# Nanobody mutations against a Fulvivirga DUF4296 protein

The target is a DUF4296 domain-containing protein from Fulvivirga.

Target sequence: MKIFKIFLLSWILVGCSKGNEVPEDIVAKDKLVPLMLDIYLAEVKLSNLKIVRDTAVSIFETYEGYLFEKHNIDREQYMKSMTYYYDHTEELELIYEALLDTLTVRETKLKAIEDAKMAKRDSLKKRK

Starting nanobody, numbered sequentially along the chain: EVQLVESGGGLVQAGGSLRLSCVASGIIDGGDLMAWYRQPPGNERDWVATIVGGATRYADSVKGRFTVSRDNAKNTLYLQMNSLEPEDTATYYCWDFASDIWGQGTLVTVSS

The two are predicted to dock like this:
């Protein structure tokens, strides 16, 4: 008679899916993504202004500092976090997926606004 | 929605001073970036100065003569213009980055 503990560990690893667990000194993805988006949108808006490039860069750097403060993220911790995520492809993919999802939602809203604006304009043309 | 109203423009002799005001209606609650632009007669709109948080930036043509400041309690952006020159003659506009809204402008004419 033998006791077979089959450790069929199904190593089901309790495999916790740990979406946002990162080293303590790294900014979590869900906190990082909103800042990254605000920086990107600020770059785009400032690039549409007719300002000399060197001046635009200076203004952007100052506004970027405001964004770090607004999001309560330290600039050095941000840079370290970006380096960490670039070295961790799976986590980086989750960041870019979140960025694209957020931009897609905003783009869909903007398109709906533009479509409504054009439909109103077209309706006015038909009445004339 | 935010509306911006400039005032303080007028006729001044070269070497004189003016202070422009830009009063925002409604609540300014997200944008810490505001700017002054100017449009000389027959020309395109040119950047003059920016305030972002407590920091300021100026076009080279106005450095040392113009000062931008803000009174958040009054929702007002200021442009102090000293040592005015005839080439400072323009319509001056304030601009809010967050809302992308411009004021109607105030005319400054500097006579020699």
């Amino acid at each position: 008679m033998k006791i077979f503990k089959i450790f069929l560990l199904s190593w089901i690893l309790v495999g916790c899916s740990k979406g946002n667990e990162v080293p303590e000194d790294i900014v979590a993805k869900d906190k990082l993504v909103p800042l990254m988006l605000d920086i990107y949108l600020a770059e785009v808006k400032l690039s549409n202004l007719k300002i000399v490039r060197d001046t635009a860069v200076s203004i952007f750097e100052t506004y970027e500092g405001y964004l770090f403060e607004k999001h309560n993220i330290d600039r050095e911790q941000y840079m370290k976090s970006m380096t960490y995520y670039y070295d961790h492809t799976e986590e980086l993919e989750l960041i870019y997926e979140a960025l694209l999802d957020t931009l897609t939602v905003r783009e869909t809203k903007l398109k709906a606004i533009e479509d409504a604006k054009m439909a109103k304009r077209d309706s006015l043309k038909k009445r004339k | 929605e935010v509306q911006l109203v400039e005032s303080g423009g007028g006729l001044v002799q070269a070497g004189g001073s003016l202070r422009l005001s830009c009063v925002a209606s409604g609540i300014i609650d997200g944008g810490d970036l505001m700017a002054w632009y100017r449009q000389p007669p027959g020309n395109e709109r040119d950047w003059v100065a920016t305030i972002v948080g407590g920091a300021t930036r100026y076009a080279d043509s106005v450095k040392g003569r113009f000062t931008v400041s803000r009174d958040n309690a009054k929702n007002t952006l200021y442009l102090q213009m000293n040592s005015l020159e005839p080439e400072d003659t323009a319509t001056y506009y304030c601009w809010d980055f967050a809302s992308d809204i411009w004021g109607q402008g105030t005319l400054v004419t500097v006579s020699s």

Nothing here is measured: every structure and outcome is a prediction.

## V52Y

For V52Y, predicted binding is lower than for the starting design, which is the current lead. The binder's V52, in CDR2, rests against the target's T62 and Y63. The tyrosine candidate cannot be placed reliably, so its contacts are unknown, although the ring may be too bulky here.

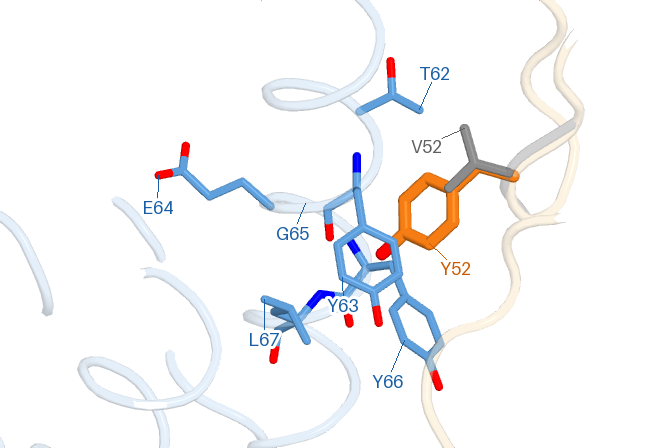
V52Y laid onto the earlier pose near target T62, Y63 and Y66, with the old side chain gray, the new one orange and target residues blue. Throughout, dashed lines are the polar contacts of just the one model drawn; the text goes by what most predictions agree on, which may be fewer bonds.

## R57V

The R57V candidate and the current lead are predicted to bind about equally. Arginine at this CDR2 position hydrogen-bonds to target S58 and T62, whereas valine simply packs against T62. That contact, along with a new salt bridge from binder D32 to target K70, may offset the loss.

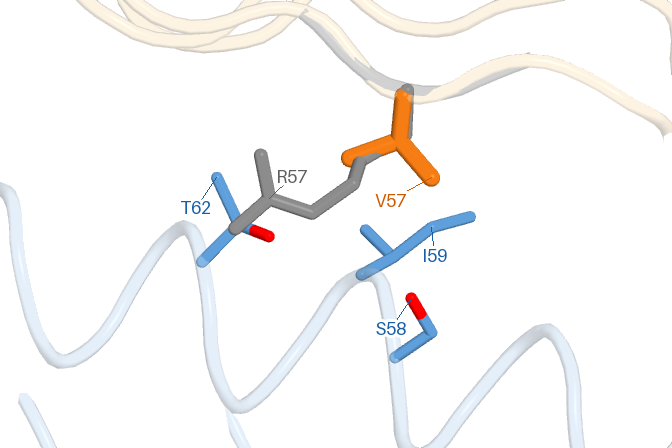
R57V beside target S58, I59 and T62, with the old binder laid onto the new pose.

## T50V

Modelled binding by the T50V candidate resembles that of the current lead. The CDR2 threonine lies against target I59, which the similarly shaped valine only grazes. The hydroxyl seems dispensable, and the mutation is not kept.

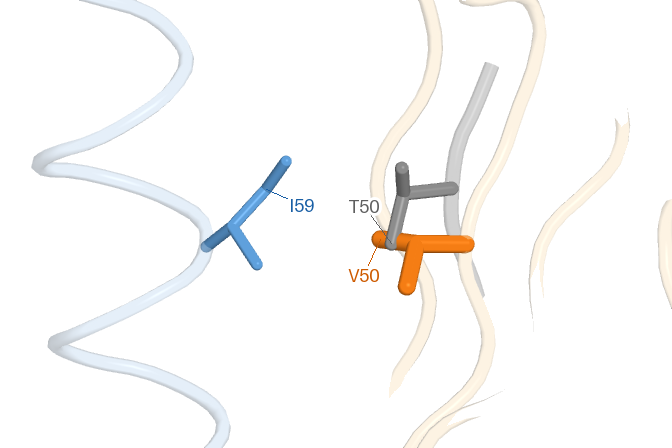
T50V beside target I59.

## L33I, A55V and R57Y

Against the current lead, L33I, A55V and R57Y together win by a large margin in predicted binding. In CDR1, isoleucine keeps leucine's contact with target Y63 but not with I59. In CDR2, valine turns alanine's marginal contact with target T62 into real packing.

The binder's Y57 lies along target T55, S58 and I59, hydrogen-bonding to T62 and the S58 backbone. Tyrosine thus offers both a broad face and a polar tip to a helix of mixed polarity. This candidate cannot apportion the credit, and all three mutations carry forward.

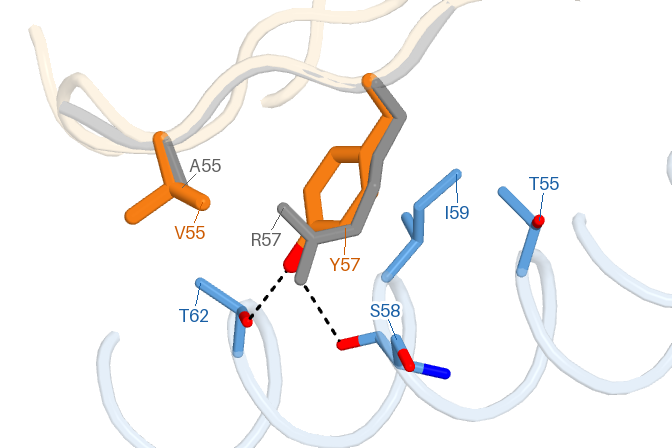
R57Y and A55V beside target T55, S58, I59 and T62, with the old binder laid onto the new pose.

## D32G

With D32G, the binder likely ranks above the current lead. The CDR1 aspartate packs against target Y66, while glycine only brushes Y63 and Y66. The contacts do not explain the gain, though glycine might ease the loop's backbone or avoid partly burying a charge. This candidate becomes the lead.

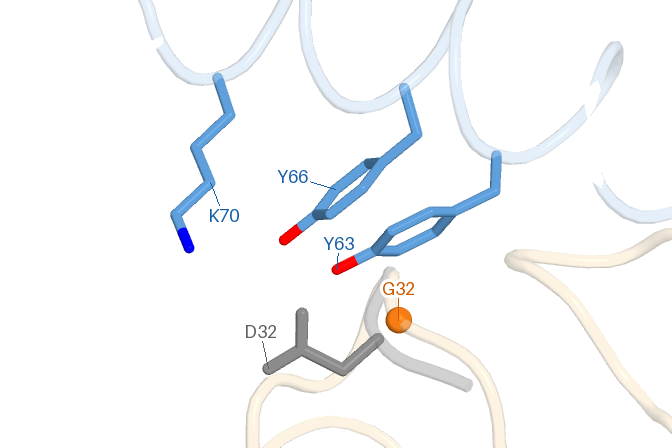
D32G beside target Y63, Y66 and K70.

## Y57N

For Y57N, computed binding is lower. Asparagine touches target T55 but gives up the tyrosine's packing on S58 and I59 along with its hydrogen bonds. The amide is polar, but probably too short to span this stretch of helix.

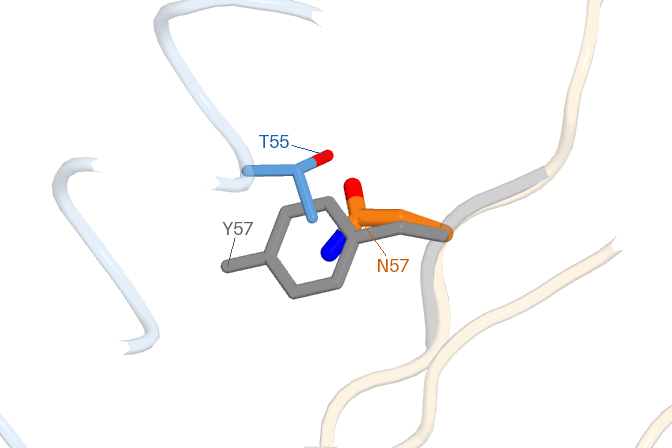
Y57N beside target T55, with the old binder laid onto the new pose.

## G31Y, T50I and Y57L

The candidate with G31Y, T50I and Y57L is predicted to bind far more weakly than the current lead. In CDR1, tyrosine packs against target Y66, which glycine hardly reaches, and the isoleucine maintains contact with target I59. Leucine still covers target T55 and I59, but its side chain cannot hydrogen-bond. The salt bridge from binder D29 to target K70 also disappears. These polar losses may outweigh the added packing, but no single mutation can be blamed.

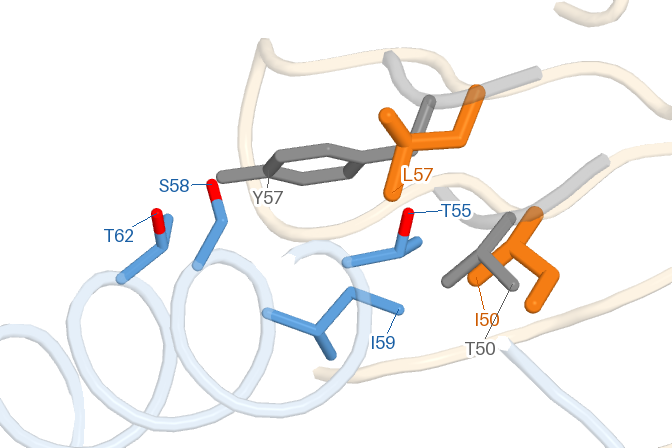
Y57L and T50I beside target T55, S58, I59 and T62.

## V55A

Predicted binding by the V55A candidate is close to that of the current lead. Restoring alanine leaves only a faint contact with target T62, so the valine's packing appears to matter little. The earlier triple gain therefore probably owes more to L33I, R57Y or both. The lead keeps V55.

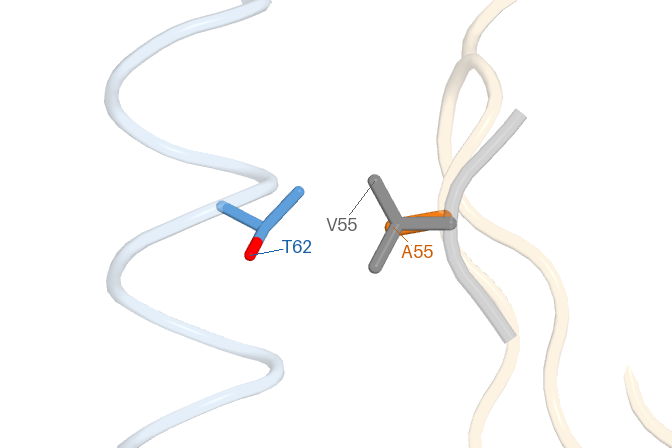
V55A beside target T62.

## F97I

Against the current lead, F97I likely ties on binding. The CDR3 phenylalanine sits among target A42, K45, L46 and Y63. Isoleucine loses L46 but keeps the others and the backbone hydrogen bond to K45, while binder Y37 gains contact with target L49. A nonpolar side chain seems sufficient here, even without a ring. The lead retains F97.

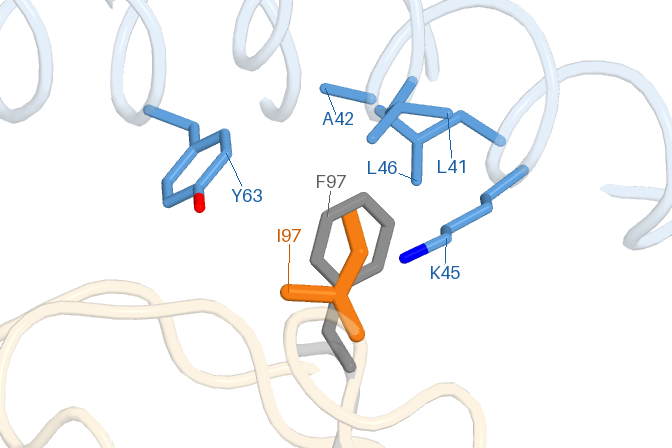
F97I beside target L41, A42, K45, L46 and Y63.

## I33T

With I33T, the binder is expected to rank below the current lead. In the lead's model, the isoleucine now touches both I59 and Y63 of the target, whereas threonine reaches only Y63. A smaller, more polar residue probably suits this hydrophobic patch less well. New contacts from binder Y37 to target L49 and from the binder's A98 backbone to target K45 do not make up the difference.

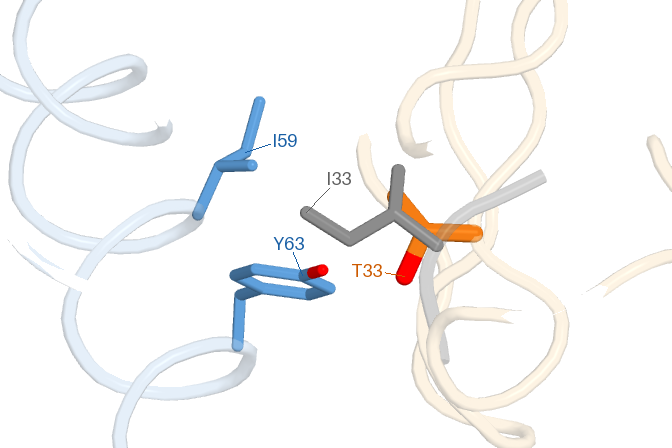
I33T beside target I59 and Y63.

## D29N, Y57D and D100W

For D29N, Y57D and D100W combined, predicted binding is much lower. The binder's D29, in CDR1, packs against and hydrogen-bonds to target Y66 and pairs with K70, while neutral asparagine merely skims Y66. Aspartate at 57 replaces the tyrosine's network with hydrogen bonding to target T55. In CDR3, tryptophan packs on target K45, which D100 scarcely meets.

The pose shifts. Binder I33, T50 and F97 find new partners, but V52 leaves target Y63, V55 leaves T62, and F97 loses its backbone bond to K45. Each mutation's share in the decline is unresolved.

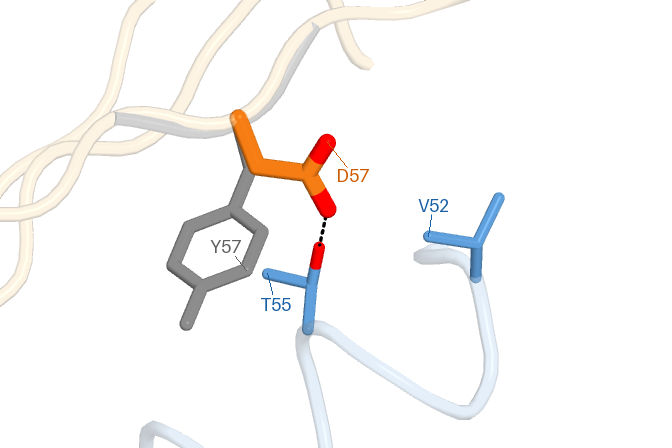
Y57D beside the target's V52 and T55, with the old binder laid onto the new pose.

## V52E

The V52E candidate is predicted to bind more weakly than the current lead. Glutamate packs against target I59 and T62 and hydrogen-bonds to the Y63 backbone, and the binder's A98 backbone bonds to target K45. However, valine's packing on target Y63 is lost, as are binder V55's contact with T62 and binder Y57's hydrogen bonds. The long, charged side chain seems to unsettle its CDR2 neighbours.

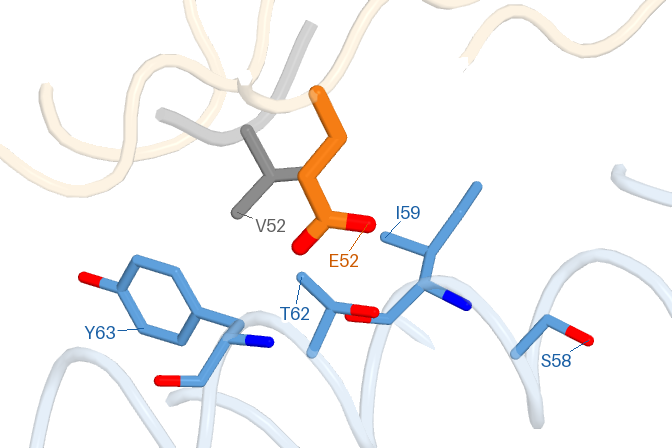
V52E beside target S58, I59, T62 and Y63.

## Y57M

Modelled binding by the Y57M candidate trails that of the current lead. Methionine packs against target S58 and I59, but misses T55 and forms none of the tyrosine's hydrogen bonds. Taken with the asparagine result, this suggests that neither polarity nor hydrophobic reach alone replaces tyrosine.

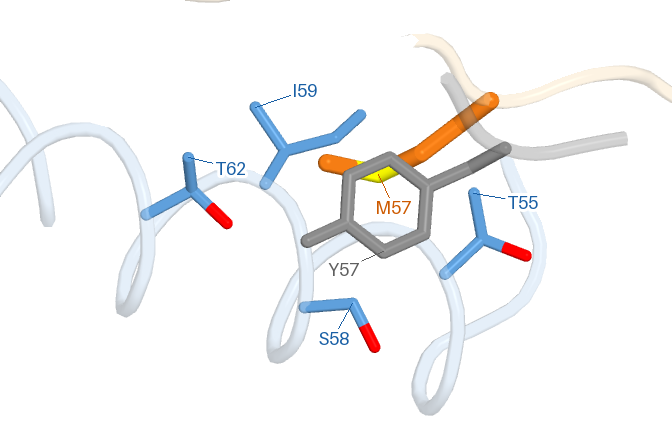
Y57M beside target T55, S58, I59 and T62.

## V52A

Against the current lead, V52A loses heavily on predicted binding. Alanine keeps target T62 but no longer reaches Y63. As with glutamate, binder V55 comes away from T62 and binder Y57 loses its hydrogen bonds, while binder W95 gains contact with target K45. Since larger, charged and smaller replacements all fare worse, valine's particular fit probably helps seat CDR2.

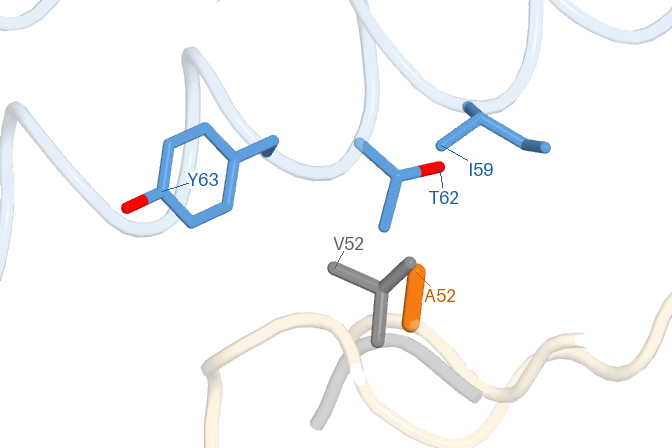
V52A beside target I59, T62 and Y63.

## G53A

With G53A, the binder likely ranks above the current lead. The CDR2 glycine has no lasting target contact, whereas alanine's methyl group meets the target's Y66, plausibly filling a small gap. A salt bridge also appears between binder E1 and target K117, as does the bond from the binder's A98 backbone to target K45. This candidate becomes the lead.

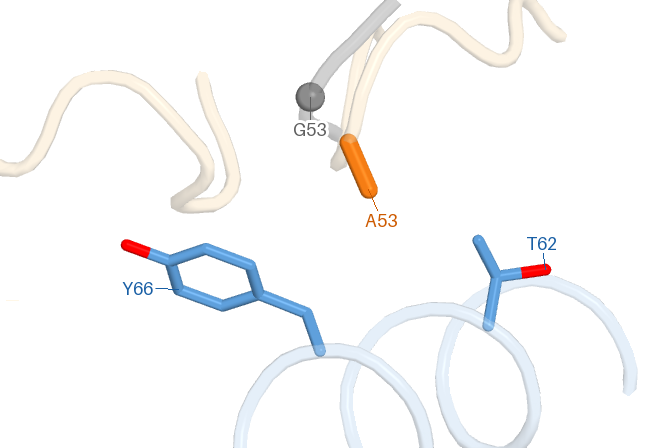
G53A beside target T62 and Y66.

## G31R, Y57T and A98G

For G31R, Y57T and A98G together, computed binding is far lower. Arginine improves on glycine's slight contact with target Y66 and forms a salt bridge with target E69. Glycine at 98, in CDR3, preserves the backbone bond to target K45. Threonine at 57, unlike tyrosine, makes no persistent contact.

The pose shifts, bringing binder W95 and D100 against target K45 but parting binder D29, V52 and A53 from target K70, Y63 and Y66, respectively. Losing the tyrosine is a plausible cause, though it is not isolated here.

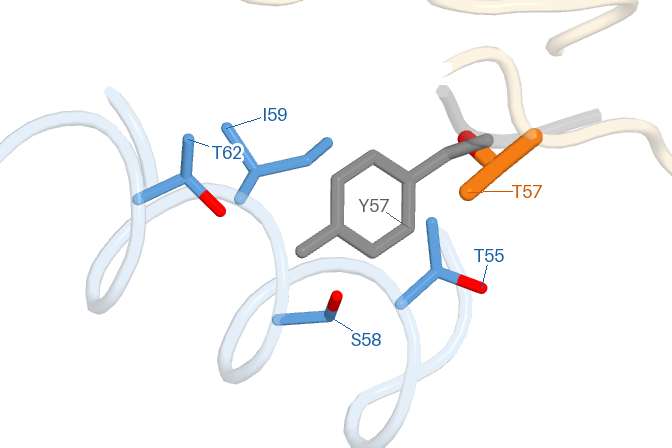
Y57T beside target T55, S58, I59 and T62.

## The final design

The best design carries D32G, L33I, G53A, A55V and R57Y. It is predicted to bind far better than the start, with moderate confidence in the modelled interface.

Final sequence: EVQLVESGGGLVQAGGSLRLSCVASGIIDGGGIMAWYRQPPGNERDWVATIVAGVTYYADSVKGRFTVSRDNAKNTLYLQMNSLEPEDTATYYCWDFASDIWGQGTLVTVSS

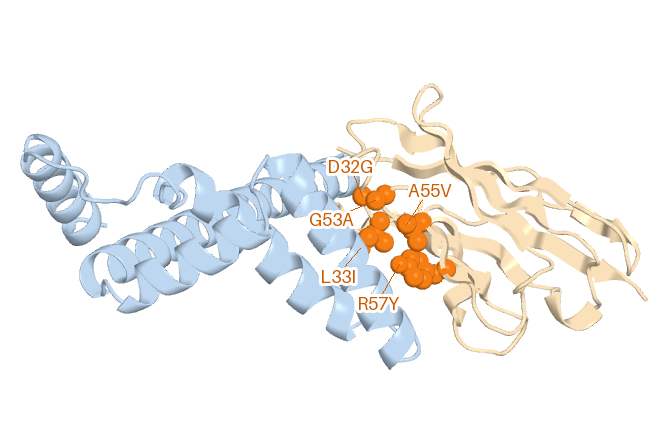
The final complex, with the target pale blue, the binder pale orange and side chains that differ from the start as orange spheres.

## What the predictions favor

The predictions favor close coverage of the target's helical face from T55 to K70. On the binder, that means tyrosine at 57 for combined packing and hydrogen bonding, valine at 52 against target T62 and Y63, and a hydrophobic residue such as isoleucine at 33 against target I59 and Y63. Near target Y66, glycine is preferred to aspartate at binder position 32, and alanine to glycine at 53. Binder D29 pairs with target K70, although its value is never tested alone.

Other binder positions are more forgiving: 50 accepts threonine or valine, 55 valine or alanine, and 97 phenylalanine or isoleucine. Binder W47 and W95 cover the target's loop residues I51 and L49, but are never varied.

The models argue against replacing the binder's Y57, changing the size or charge of its V52, or putting a small polar residue at 33. Added contacts elsewhere do not rescue the candidates that disturb this core.